# Mutating an antibody Fv against a Spo0A domain protein

The target was sporulation initiation factor Spo0A C-terminal domain-containing protein, from Oscillospiraceae.

Target sequence: MDVTCEIEKNRQAEVVLACLGIARRYQGWRYIKTALEWALAGWEPDREVFIRLGVTYRVSAASVKQSVSRALWQARVHRPEELAYMTFYVDGTPNRTRRQLCALCTWLRAFEPVCVGNGVFRWRLRE

Starting Fv, numbered sequentially along each chain: VH: EVQLVESGGGLVQPGGSLRLSCAASGYTFRFSWMHWVRQAPGKGLEWVGYNVAISGSTNYNEKFKGRFTISSDKSKNTAYLQMNSLRAEDTAVYYCSRYDFFDLRDYWGQGTLVTVSS VL: DIQMTQSPSSLSASVGDRVTITCRASQAIGSRLAWYQQKPGKAPKLLIYSASSLETGVPSRFSGSGSGTDFTLTISSLQPEDFATYYCQEHYLGILTFGQGTKVEIK

A model of the two together, with the target as the first chain:
């Protein structure tokens, strides 16, 4: 009974950011999007994610982490349940910013968004 | 289809221990949020805690912290509730439960009865 | 710590009656509320999620309303199979809190 349409892979990182309510004006938006795109392209998320982003954007890893943390804080305030589900409840752990980003990458590697009409998305396990 | 089956209930003396199992089938277990909920005879539902298999994230109702441990084994698609230092008031039917975010559907096992009595 | 208080604790009604059960949260919970039905000897069954969204396969005579602290489950025309205990449940970040339950008895 579900009417679904597939979303092109190059737009799926933005669907994650939209589901989390993260606005494009946050610098962390770009960093999270890039990490998600790397994950879709085959990179497994790891503890060096902020270093890799720092090299890419020519900023310090600490600046990347701070920007990502600020963006994820917005998601926690506005979409706390979505953030919790999509990060597999890692919110209360040490180094949560890195773990949350890596968990979002794991989510998008495992699940794809599908449109079910009226701007509504569902998540399904990738084949 | 999705099934959750609890096992491991039975009669145990006060101070004893028991491990409950929740065997899952019909879905991808590693991404599941598994809750344990209990119900004493004639009483309401009481949340015990959860475990998320992939992250290892675990949380408990403060009432049970230190006595109960929730865990899972992804290779066996099974969640566990280890109960120690059992008391008469722990007598209840214990359910495992999950909400499947992907099909927006609730799943419960049939429950397993734990009786703590001399 | 959120406390969920249901009202009434029990009620008796006839087939065809409109039944209303209320649930009050000790602080605002937005729409993070579900309603469950439990028949004797059975596991609970989800009826309503997100305060007002009907679960798949649940008859349309069930409806939920409310936001914030005050929530209502309504059965528009009670049927014999609706004899059960009803629980509200708040959820937040994986933590679940149940109301004490409302037993609905059919005369």
């Amino acid at each position: 009974m579900d009417v679904t349409c597939e979303i092109e892979k190059n737009r799926q990182a933005e669907v994650v950011l939209a589901c989390l309510g993260i606005a494009r004006r946050y610098q962390g938006w770009r960093y999270i999007k890039t990490a998600l795109e790397w994950a879709l392209a085959g990179w497994e998320p790891d503890r060096e994610v902020f270093i890799r982003l720092g090299v890419t954007y020519r900023v310090s890893a600490a600046s990347v982490k701070q920007s990502v943390s600020r963006a994820l804080w917005q998601a926690r305030v506005h979409r706390p349940e979505e953030l919790a589900y999509m990060t597999f409840y890692v919110d209360g752990t040490p180094n949560r910013t890195r773990r949350q980003l890596c968990a979002l990458c794991t989510w998008l590697r495992a699940f794809e968004p599908v449109c079910v009409g009226n701007g509504v998305f569902r998540w399904r396990l990738r084949e | 289809e999705v099934q959750l089956v609890e096992s491991g209930g039975g009669l145990v003396q006060p101070g004893g221990s028991l491990r409950l199992s929740c065997a899952a089938s019909g879905y991808t277990f590693r991404f599941s949020w598994m809750h344990w909920v209990r119900q004493a005879p004639g009483k309401g539902l009481e949340w015990v805690g959860y475990n998320v298999a992939i992250s290892g994230s675990t949380n408990y109702n403060e009432k049970f912290k230190g006595r109960f441990t929730i865990s899972s084994d992804k290779s066996k698609n099974t969640a566990y509730l280890q109960m120690n230092s059992l008391r008469a008031e722990d007598t209840a039917v214990y359910y495992c439960s999950r909400y499947d975010f992907f099909d927006l559907r609730d799943y419960w096992g049939q429950g397993t009865l734990v009786t703590v009595s001399s | 710590d959120i406390q969920m208080t249901q009202s009434p604790s029990s009620l008796s009604a006839s087939v065809g009656d409109r039944v209303t059960i209320t649930c009050r949260a000790s602080q605002a919970i937005g729409s993070r509320l579900a309603w469950y039905q439990q028949k004797p000897g059975k596991a609970p069954k989800l009826l309503i999620y997100s305060a007002s969204s009907l679960e798949t396969g649940v008859p349309s005579r069930f409806s939920g309303s409310g936001s914030g602290t005050d929530f209502t489950l309504t059965i528009s025309s009670l049927q014999p199979e609706d004899f059960a205990t009803y629980y509200c449940q708040e959820h937040y970040l994986g933590i679940l809190t149940f109301g004490q339950g409302t037993k609905v008895e059919i005369k």

All structures and outcomes here were predicted rather than measured, and real binding may differ.

## Candidate 1: heavy-chain S to G at position 55; light-chain Y to F at position 92

Heavy-chain S55 lay against target F88 and hydrogen-bonded to its backbone, while light-chain Y92 grazed target P80 and E81. The changes were predicted to hurt binding.

F92 settled against P80, but G55 made no lasting contact, and light-chain G94 lost its backbone hydrogen bond to target Y89. Removing the serine hydroxyl probably cost more than the new packing returned.

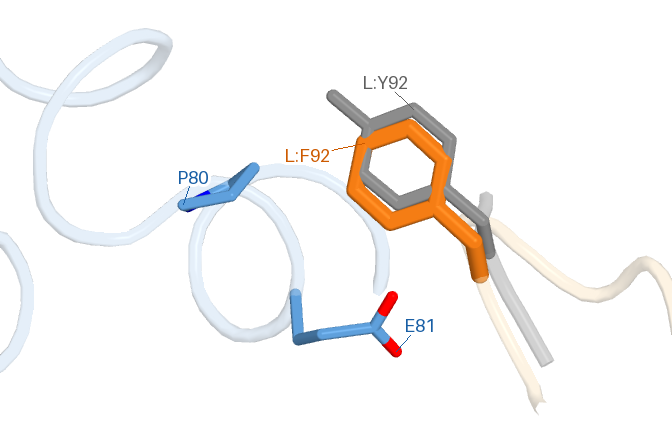
Light-chain Y to F at position 92 beside target P80 and E81, with the old side chain gray, the new orange and target residues blue. The close-ups each come from a single predicted structure, whose polar contacts are dashed; some don't hold up in repeat predictions, and the text doesn't count them.

## Candidate 2: heavy-chain S to A at position 57, F to Y at position 102

Heavy-chain S57 touched target Y89 and hydrogen-bonded to its backbone; heavy-chain F102 met target W107, F111 and W123. This variant was a stronger predicted binder and became the running best.

A57 still touched Y89 without the bond, and Y102 kept F111 and W123. Heavy-chain Y27 and T28 replaced heavy-chain F31 against target L125. These contacts did not clearly explain the gain.

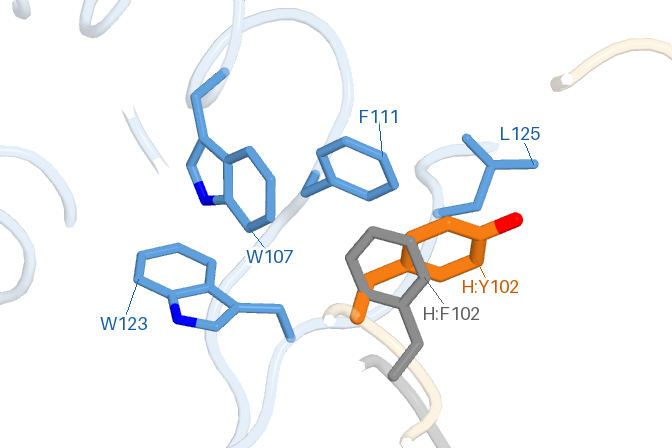
Heavy-chain F to Y at position 102, with target W107, F111, W123 and L125.

## Candidate 3: heavy-chain A to F at position 57; light-chain L to W at position 93

Heavy-chain A57 touched target Y89. Light-chain L93 met target P80, E81 and Y89, its backbone hydrogen-bonding to E81. The variant was expected to bind far less tightly than the running best.

It could not be placed reliably. Two larger rings near Y89 may have crowded the interface.

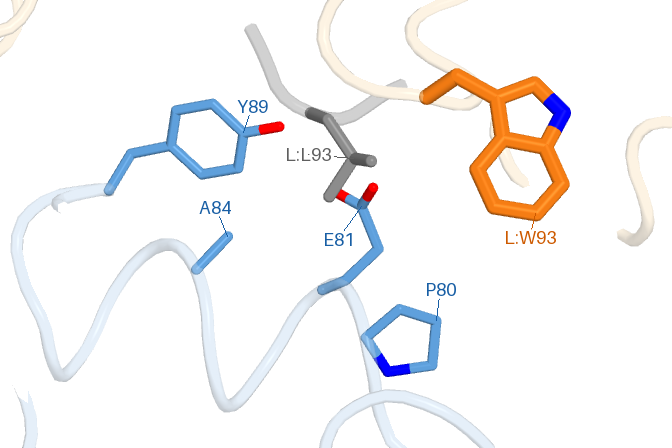
Light-chain L to W at position 93, overlaid on the earlier pose, with target P80, E81 and Y89.

## Candidate 4: heavy-chain I to V at position 54, A to S at position 57, Y to F at position 102; light-chain H to Y at position 91

Heavy-chain I54 touched target F88, A57 touched Y89, and Y102 touched F111 and W123. Light-chain H91 brushed target E81. The computed outcome against the running best was a large loss.

No dependable pose emerged. The mutations at 57 and 102 merely restored starting residues, so suspicion fell on the shorter V54 or bulkier Y91.

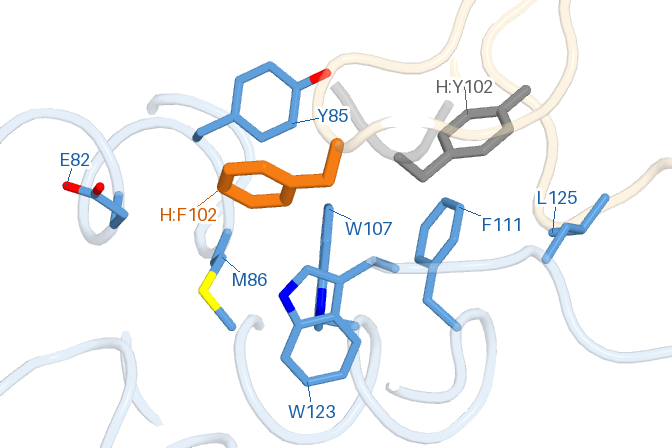
Heavy-chain Y to F at position 102, with target Y85, W107, F111 and W123.

## Candidate 5: heavy-chain Y to F at position 102, D to N at position 103, L to Y at position 104; light-chain E to Q at position 55

Heavy-chain Y102 met target F111 and W123, D103 grazed W123, and L104 rested on R122. Light-chain E55 had no stable contact. The mutations yielded a binder predicted to grip more firmly, and all were carried forward.

F102 now nestled among target C19, E82, Y85, M86, W107 and W123, a largely hydrophobic pocket that may suit a ring without a hydroxyl. N103 hydrogen-bonded through its backbone to R122 and also bonded to the backbone of W123, plausibly because an amide can donate hydrogen bonds where aspartate cannot. Y104 stayed on R122, Q55 remained unengaged, and heavy-chain Y99 gained a backbone hydrogen bond to target Y85. No mutation could be credited alone.

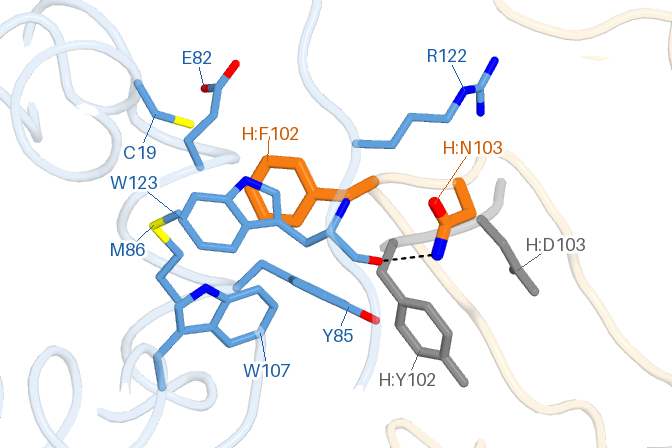
Heavy-chain Y to F at position 102 and D to N at position 103, with the old binder overlaid on the new pose, near target W107, R122 and W123.

## Candidate 6: heavy-chain F to N at position 31, F to L at position 102, N to I at position 103; light-chain L to Y at position 93

Heavy-chain F31 covered target F88, A110, F111 and L125, F102 filled the pocket, and N103 bonded to R122 and W123. Light-chain L93 met target P80 and E81. The changes were predicted to hurt binding badly.

The pose was uncertain. Losing two aromatic rings and the amide may have weakened several anchors together.

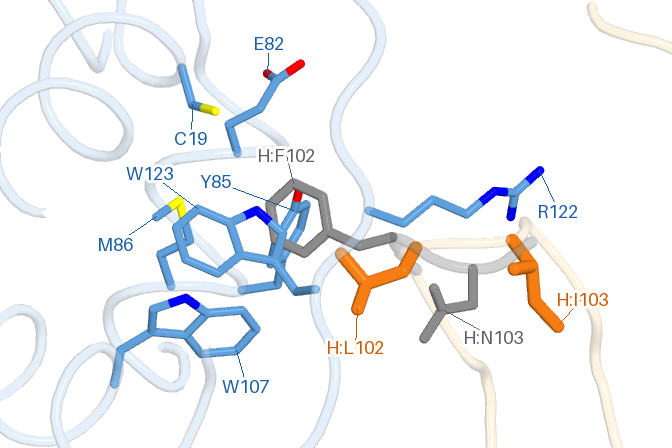
Heavy-chain F to L at position 102 and N to I at position 103, with target W107, R122 and W123.

## Candidate 7: heavy-chain F to I at position 31, A to S at position 57, F to W at position 102; light-chain G to S at position 94

Heavy-chain F31 covered the patch around target F111, and F102 occupied the pocket. Heavy-chain A57 and the light-chain G94 backbone engaged target Y89. This variant was a much weaker predicted binder than the running best.

I31 lost target A110 and L125, although W102 kept its pocket neighbors and S57 and S94 still met Y89. Heavy-chain Y99 stopped packing against target Y85, as did light-chain L93 against P80. Isoleucine may have covered too little, while tryptophan may have displaced nearby loops.

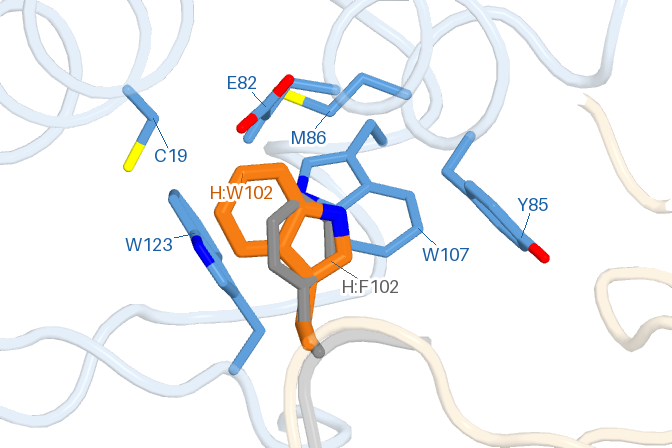
Heavy-chain F to W at position 102, with target Y85, M86, W107 and W123.

## Candidate 8: heavy-chain R to T at position 30, S to T at position 55, N to D at position 103, Y to L at position 104

Heavy-chain R30 had no lasting contact, S55 bonded to target F88, N103 bonded to target R122 and W123, and Y104 touched R122. The variant was expected to bind far less tightly than the running best.

Its placement was unreliable. Possible causes included threonine's extra methyl beside F88 and the lost hydrogen-bond donor at 103.

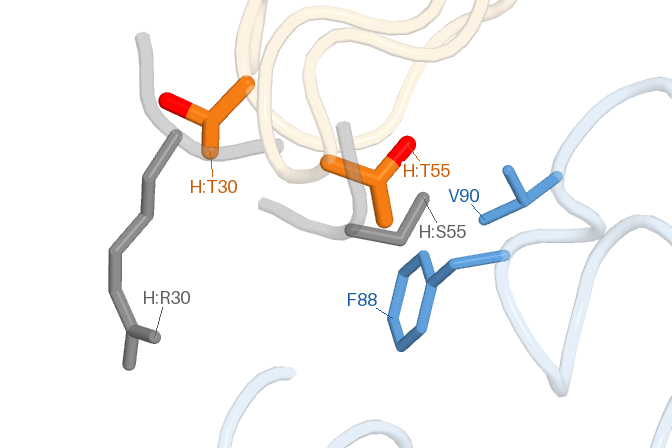
Heavy-chain S to T at position 55 and R to T at position 30, with target F88 and V90.

## Candidate 9: heavy-chain W to Y at position 33, F to G at position 101, F to N at position 102, Y to P at position 104

Heavy-chain W33 spanned target Y85, F88, Y89 and W107, and F101 met target E81, E82 and Y85. F102 filled the pocket and Y104 touched target R122. The computed outcome against the running best was a large loss.

Y33 and N102 hydrogen-bonded to Y85, but N102 lost the rest of the pocket, and G101 and P104 only skimmed the target. New polar bonds apparently could not replace buried aromatic surface.

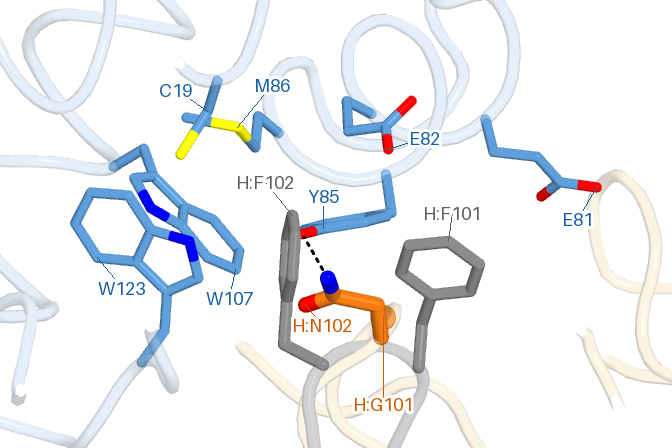
Heavy-chain F to N at position 102 and F to G at position 101, with target E82, Y85 and W107.

## Candidate 10: heavy-chain W to G at position 33, D to T at position 100

Heavy-chain W33 bridged target Y85, F88, Y89 and W107, whereas D100 only brushed Y85. The mutations yielded a binder predicted to grip far less firmly than the running best.

No trustworthy pose resulted. Deleting the broad indole ring was the likelier cause.

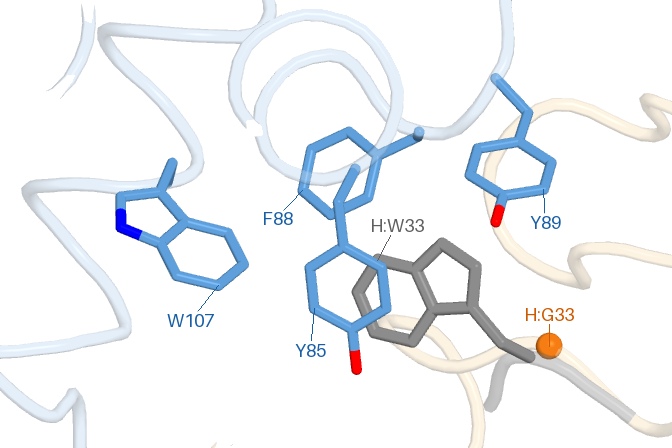
Heavy-chain W to G at position 33, overlaid on the earlier pose, with target Y85, F88, Y89 and W107.

## Candidate 11: heavy-chain W to G at position 33, I to L at position 54, S to E at position 55; light-chain L to I at position 93

Heavy-chain W33, I54 and S55 all met target F88; light-chain L93 met target P80 and E81. The changes were predicted to hurt binding severely.

The arrangement was unresolved. The missing indole was again suspect, perhaps compounded by a charge beside nonpolar F88.

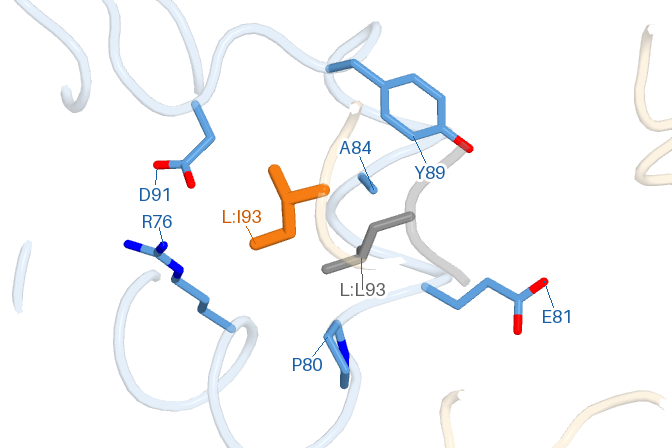
Light-chain L to I at position 93, with target P80, E81 and Y89.

## Candidate 12: heavy-chain D to P at position 100, N to R at position 103

Heavy-chain D100 grazed target Y85, and N103 hydrogen-bonded to target R122 and W123. This variant was a far weaker predicted binder than the running best.

Its contacts could not be assigned. Proline may have distorted the loop, or arginine may have been repelled by R122.

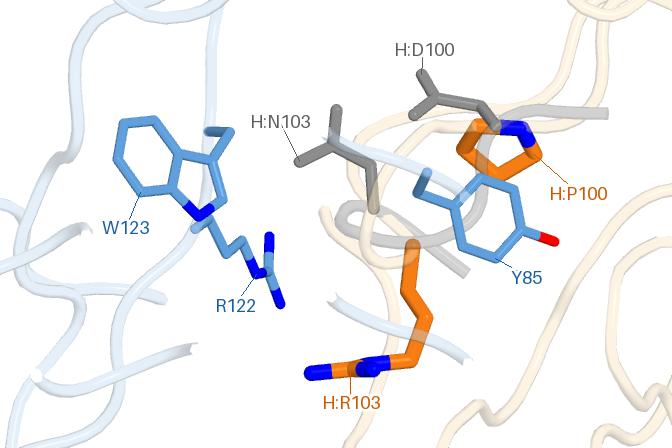
Heavy-chain N to R at position 103 and D to P at position 100, with target Y85, R122 and W123.

## Candidate 13: heavy-chain F to Y at position 31, I to L at position 54, F to V at position 102; light-chain Y to L at position 92

Heavy-chain F31 covered the target's F111 patch, I54 touched target F88, and F102 filled the pocket. Light-chain Y92 rested on target E81. The variant was expected to bind much less tightly than the running best.

Y31 and L54 kept their contacts, but V102 reached only target W107 and W123, and L92 scarcely met E81. Heavy-chain Y99 also released target Y85. An underfilled pocket seemed the likeliest explanation.

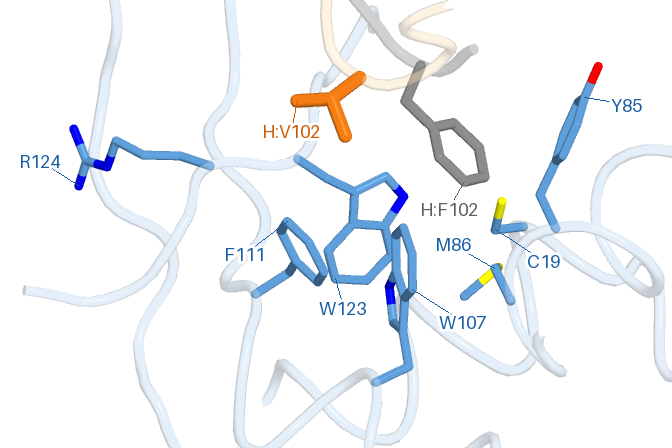
Heavy-chain F to V at position 102, with target Y85, W107 and W123.

## Candidate 14: heavy-chain W to L at position 33, Y to R at position 50, V to K at position 52, F to Y at position 101

Heavy-chain W33, Y50 and V52 together covered target F88 and Y89, while F101 met target E81, E82 and Y85. The computed outcome against the running best was a large loss.

The pose remained doubtful. Removing rings and adding positive charges probably suited this aromatic surface poorly.

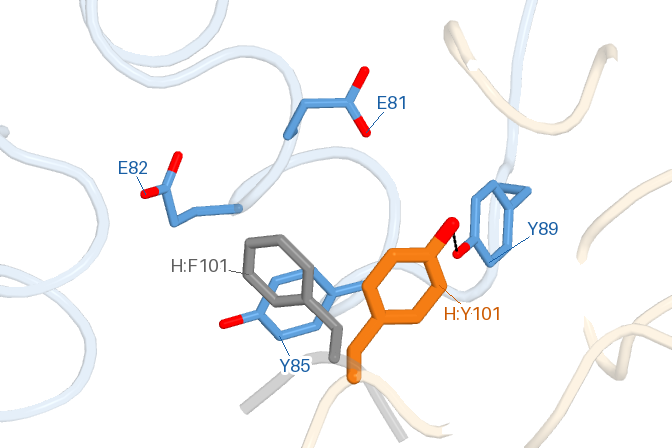
Heavy-chain F to Y at position 101, with target E81, E82, Y85 and Y89.

## Candidate 15: heavy-chain Y to R at position 99, F to L at position 102

Heavy-chain Y99 held target Y85 through packing and a backbone hydrogen bond, and F102 filled the pocket. The mutations yielded a binder predicted to grip less firmly than the running best.

R99 made no stable contact. L102 touched target W107, F111 and W123 but lost C19, E82, Y85 and M86, suggesting a shallower fit.

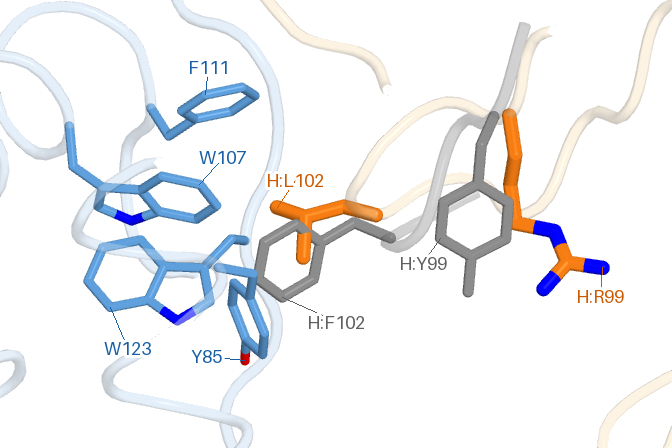
Heavy-chain F to L at position 102 and Y to R at position 99, with the old binder overlaid on the new pose, near target Y85, W107 and W123.

## Candidate 16: heavy-chain R to L at position 30, F to Y at position 31, S to Y at position 32; light-chain Y to R at position 92

Heavy-chain R30 and S32 had no lasting contacts, while F31 covered target F88, A110, F111 and L125. Light-chain Y92 touched target E81. The changes were predicted to help binding, and all were kept.

Y31 retained its patch and Y32 reached F111; L30 stayed unengaged and R92 only grazed E81. Heavy-chain W33 traded target W107 for A84 and V90, and light-chain H91 gained a hydrogen bond to target Y85, although heavy-chain Y50 and V52 left target Y89. Wider aromatic coverage may have helped, but no mutation was tested alone.

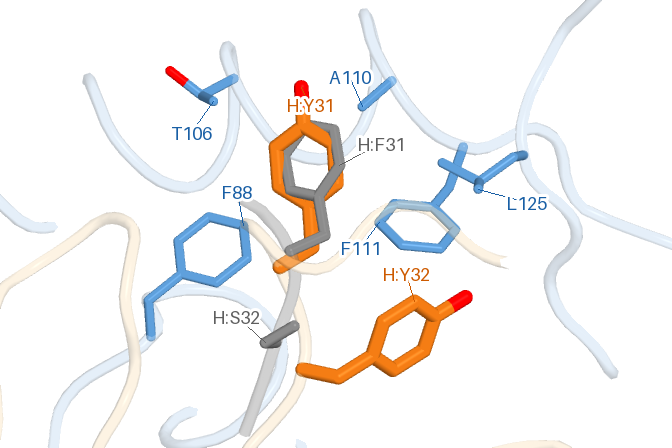
Heavy-chain F to Y at position 31 and S to Y at position 32, with target F88, A110, F111 and L125.

## What the target wanted

Candidate 16 was best overall, with far stronger predicted binding than the start and a confidently modelled interface. It carried the new heavy-chain residues L30, Y31, Y32, A57, N103 and Y104, and light-chain Q55 and R92.

Final Fv: VH: EVQLVESGGGLVQPGGSLRLSCAASGYTFLYYWMHWVRQAPGKGLEWVGYNVAISGATNYNEKFKGRFTISSDKSKNTAYLQMNSLRAEDTAVYYCSRYDFFNYRDYWGQGTLVTVSS VL: DIQMTQSPSSLSASVGDRVTITCRASQAIGSRLAWYQQKPGKAPKLLIYSASSLQTGVPSRFSGSGSGTDFTLTISSLQPEDFATYYCQEHRLGILTFGQGTKVEIK

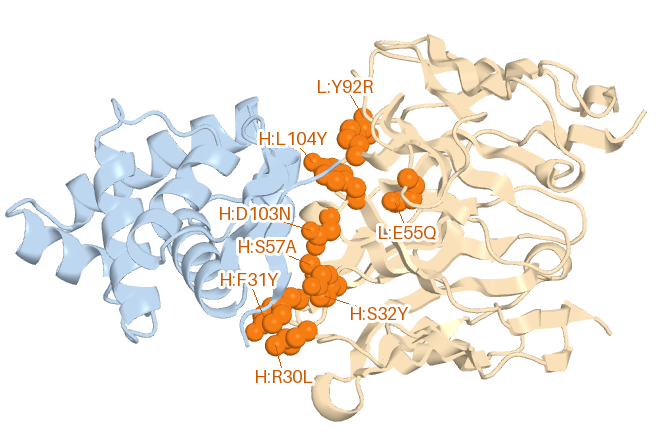
The final complex, with the target pale blue, the binder pale orange and side chains that differ from the start as orange spheres.

The predictions favored aromatic heavy-chain side chains against an aromatic target: F102 in the pocket by target M86, W107 and W123, W33 across target Y85, F88 and Y89, Y99 and F101 against target Y85, and rings at 31 and 32 over target F111. Small polar heavy-chain residues, S55 and N103, bonded to the target backbone. Light-chain H91 bonded to target Y85, and light-chain L93 lay against target P80 and E81.

Because mutations came in groups, individual rules remained inferences. The predictions disfavored candidates that shrank heavy-chain W33, removed the ring at 31 or 102, enlarged 102 to tryptophan, replaced S55, N103 or light-chain L93, or placed charges beside target F88 and Y89.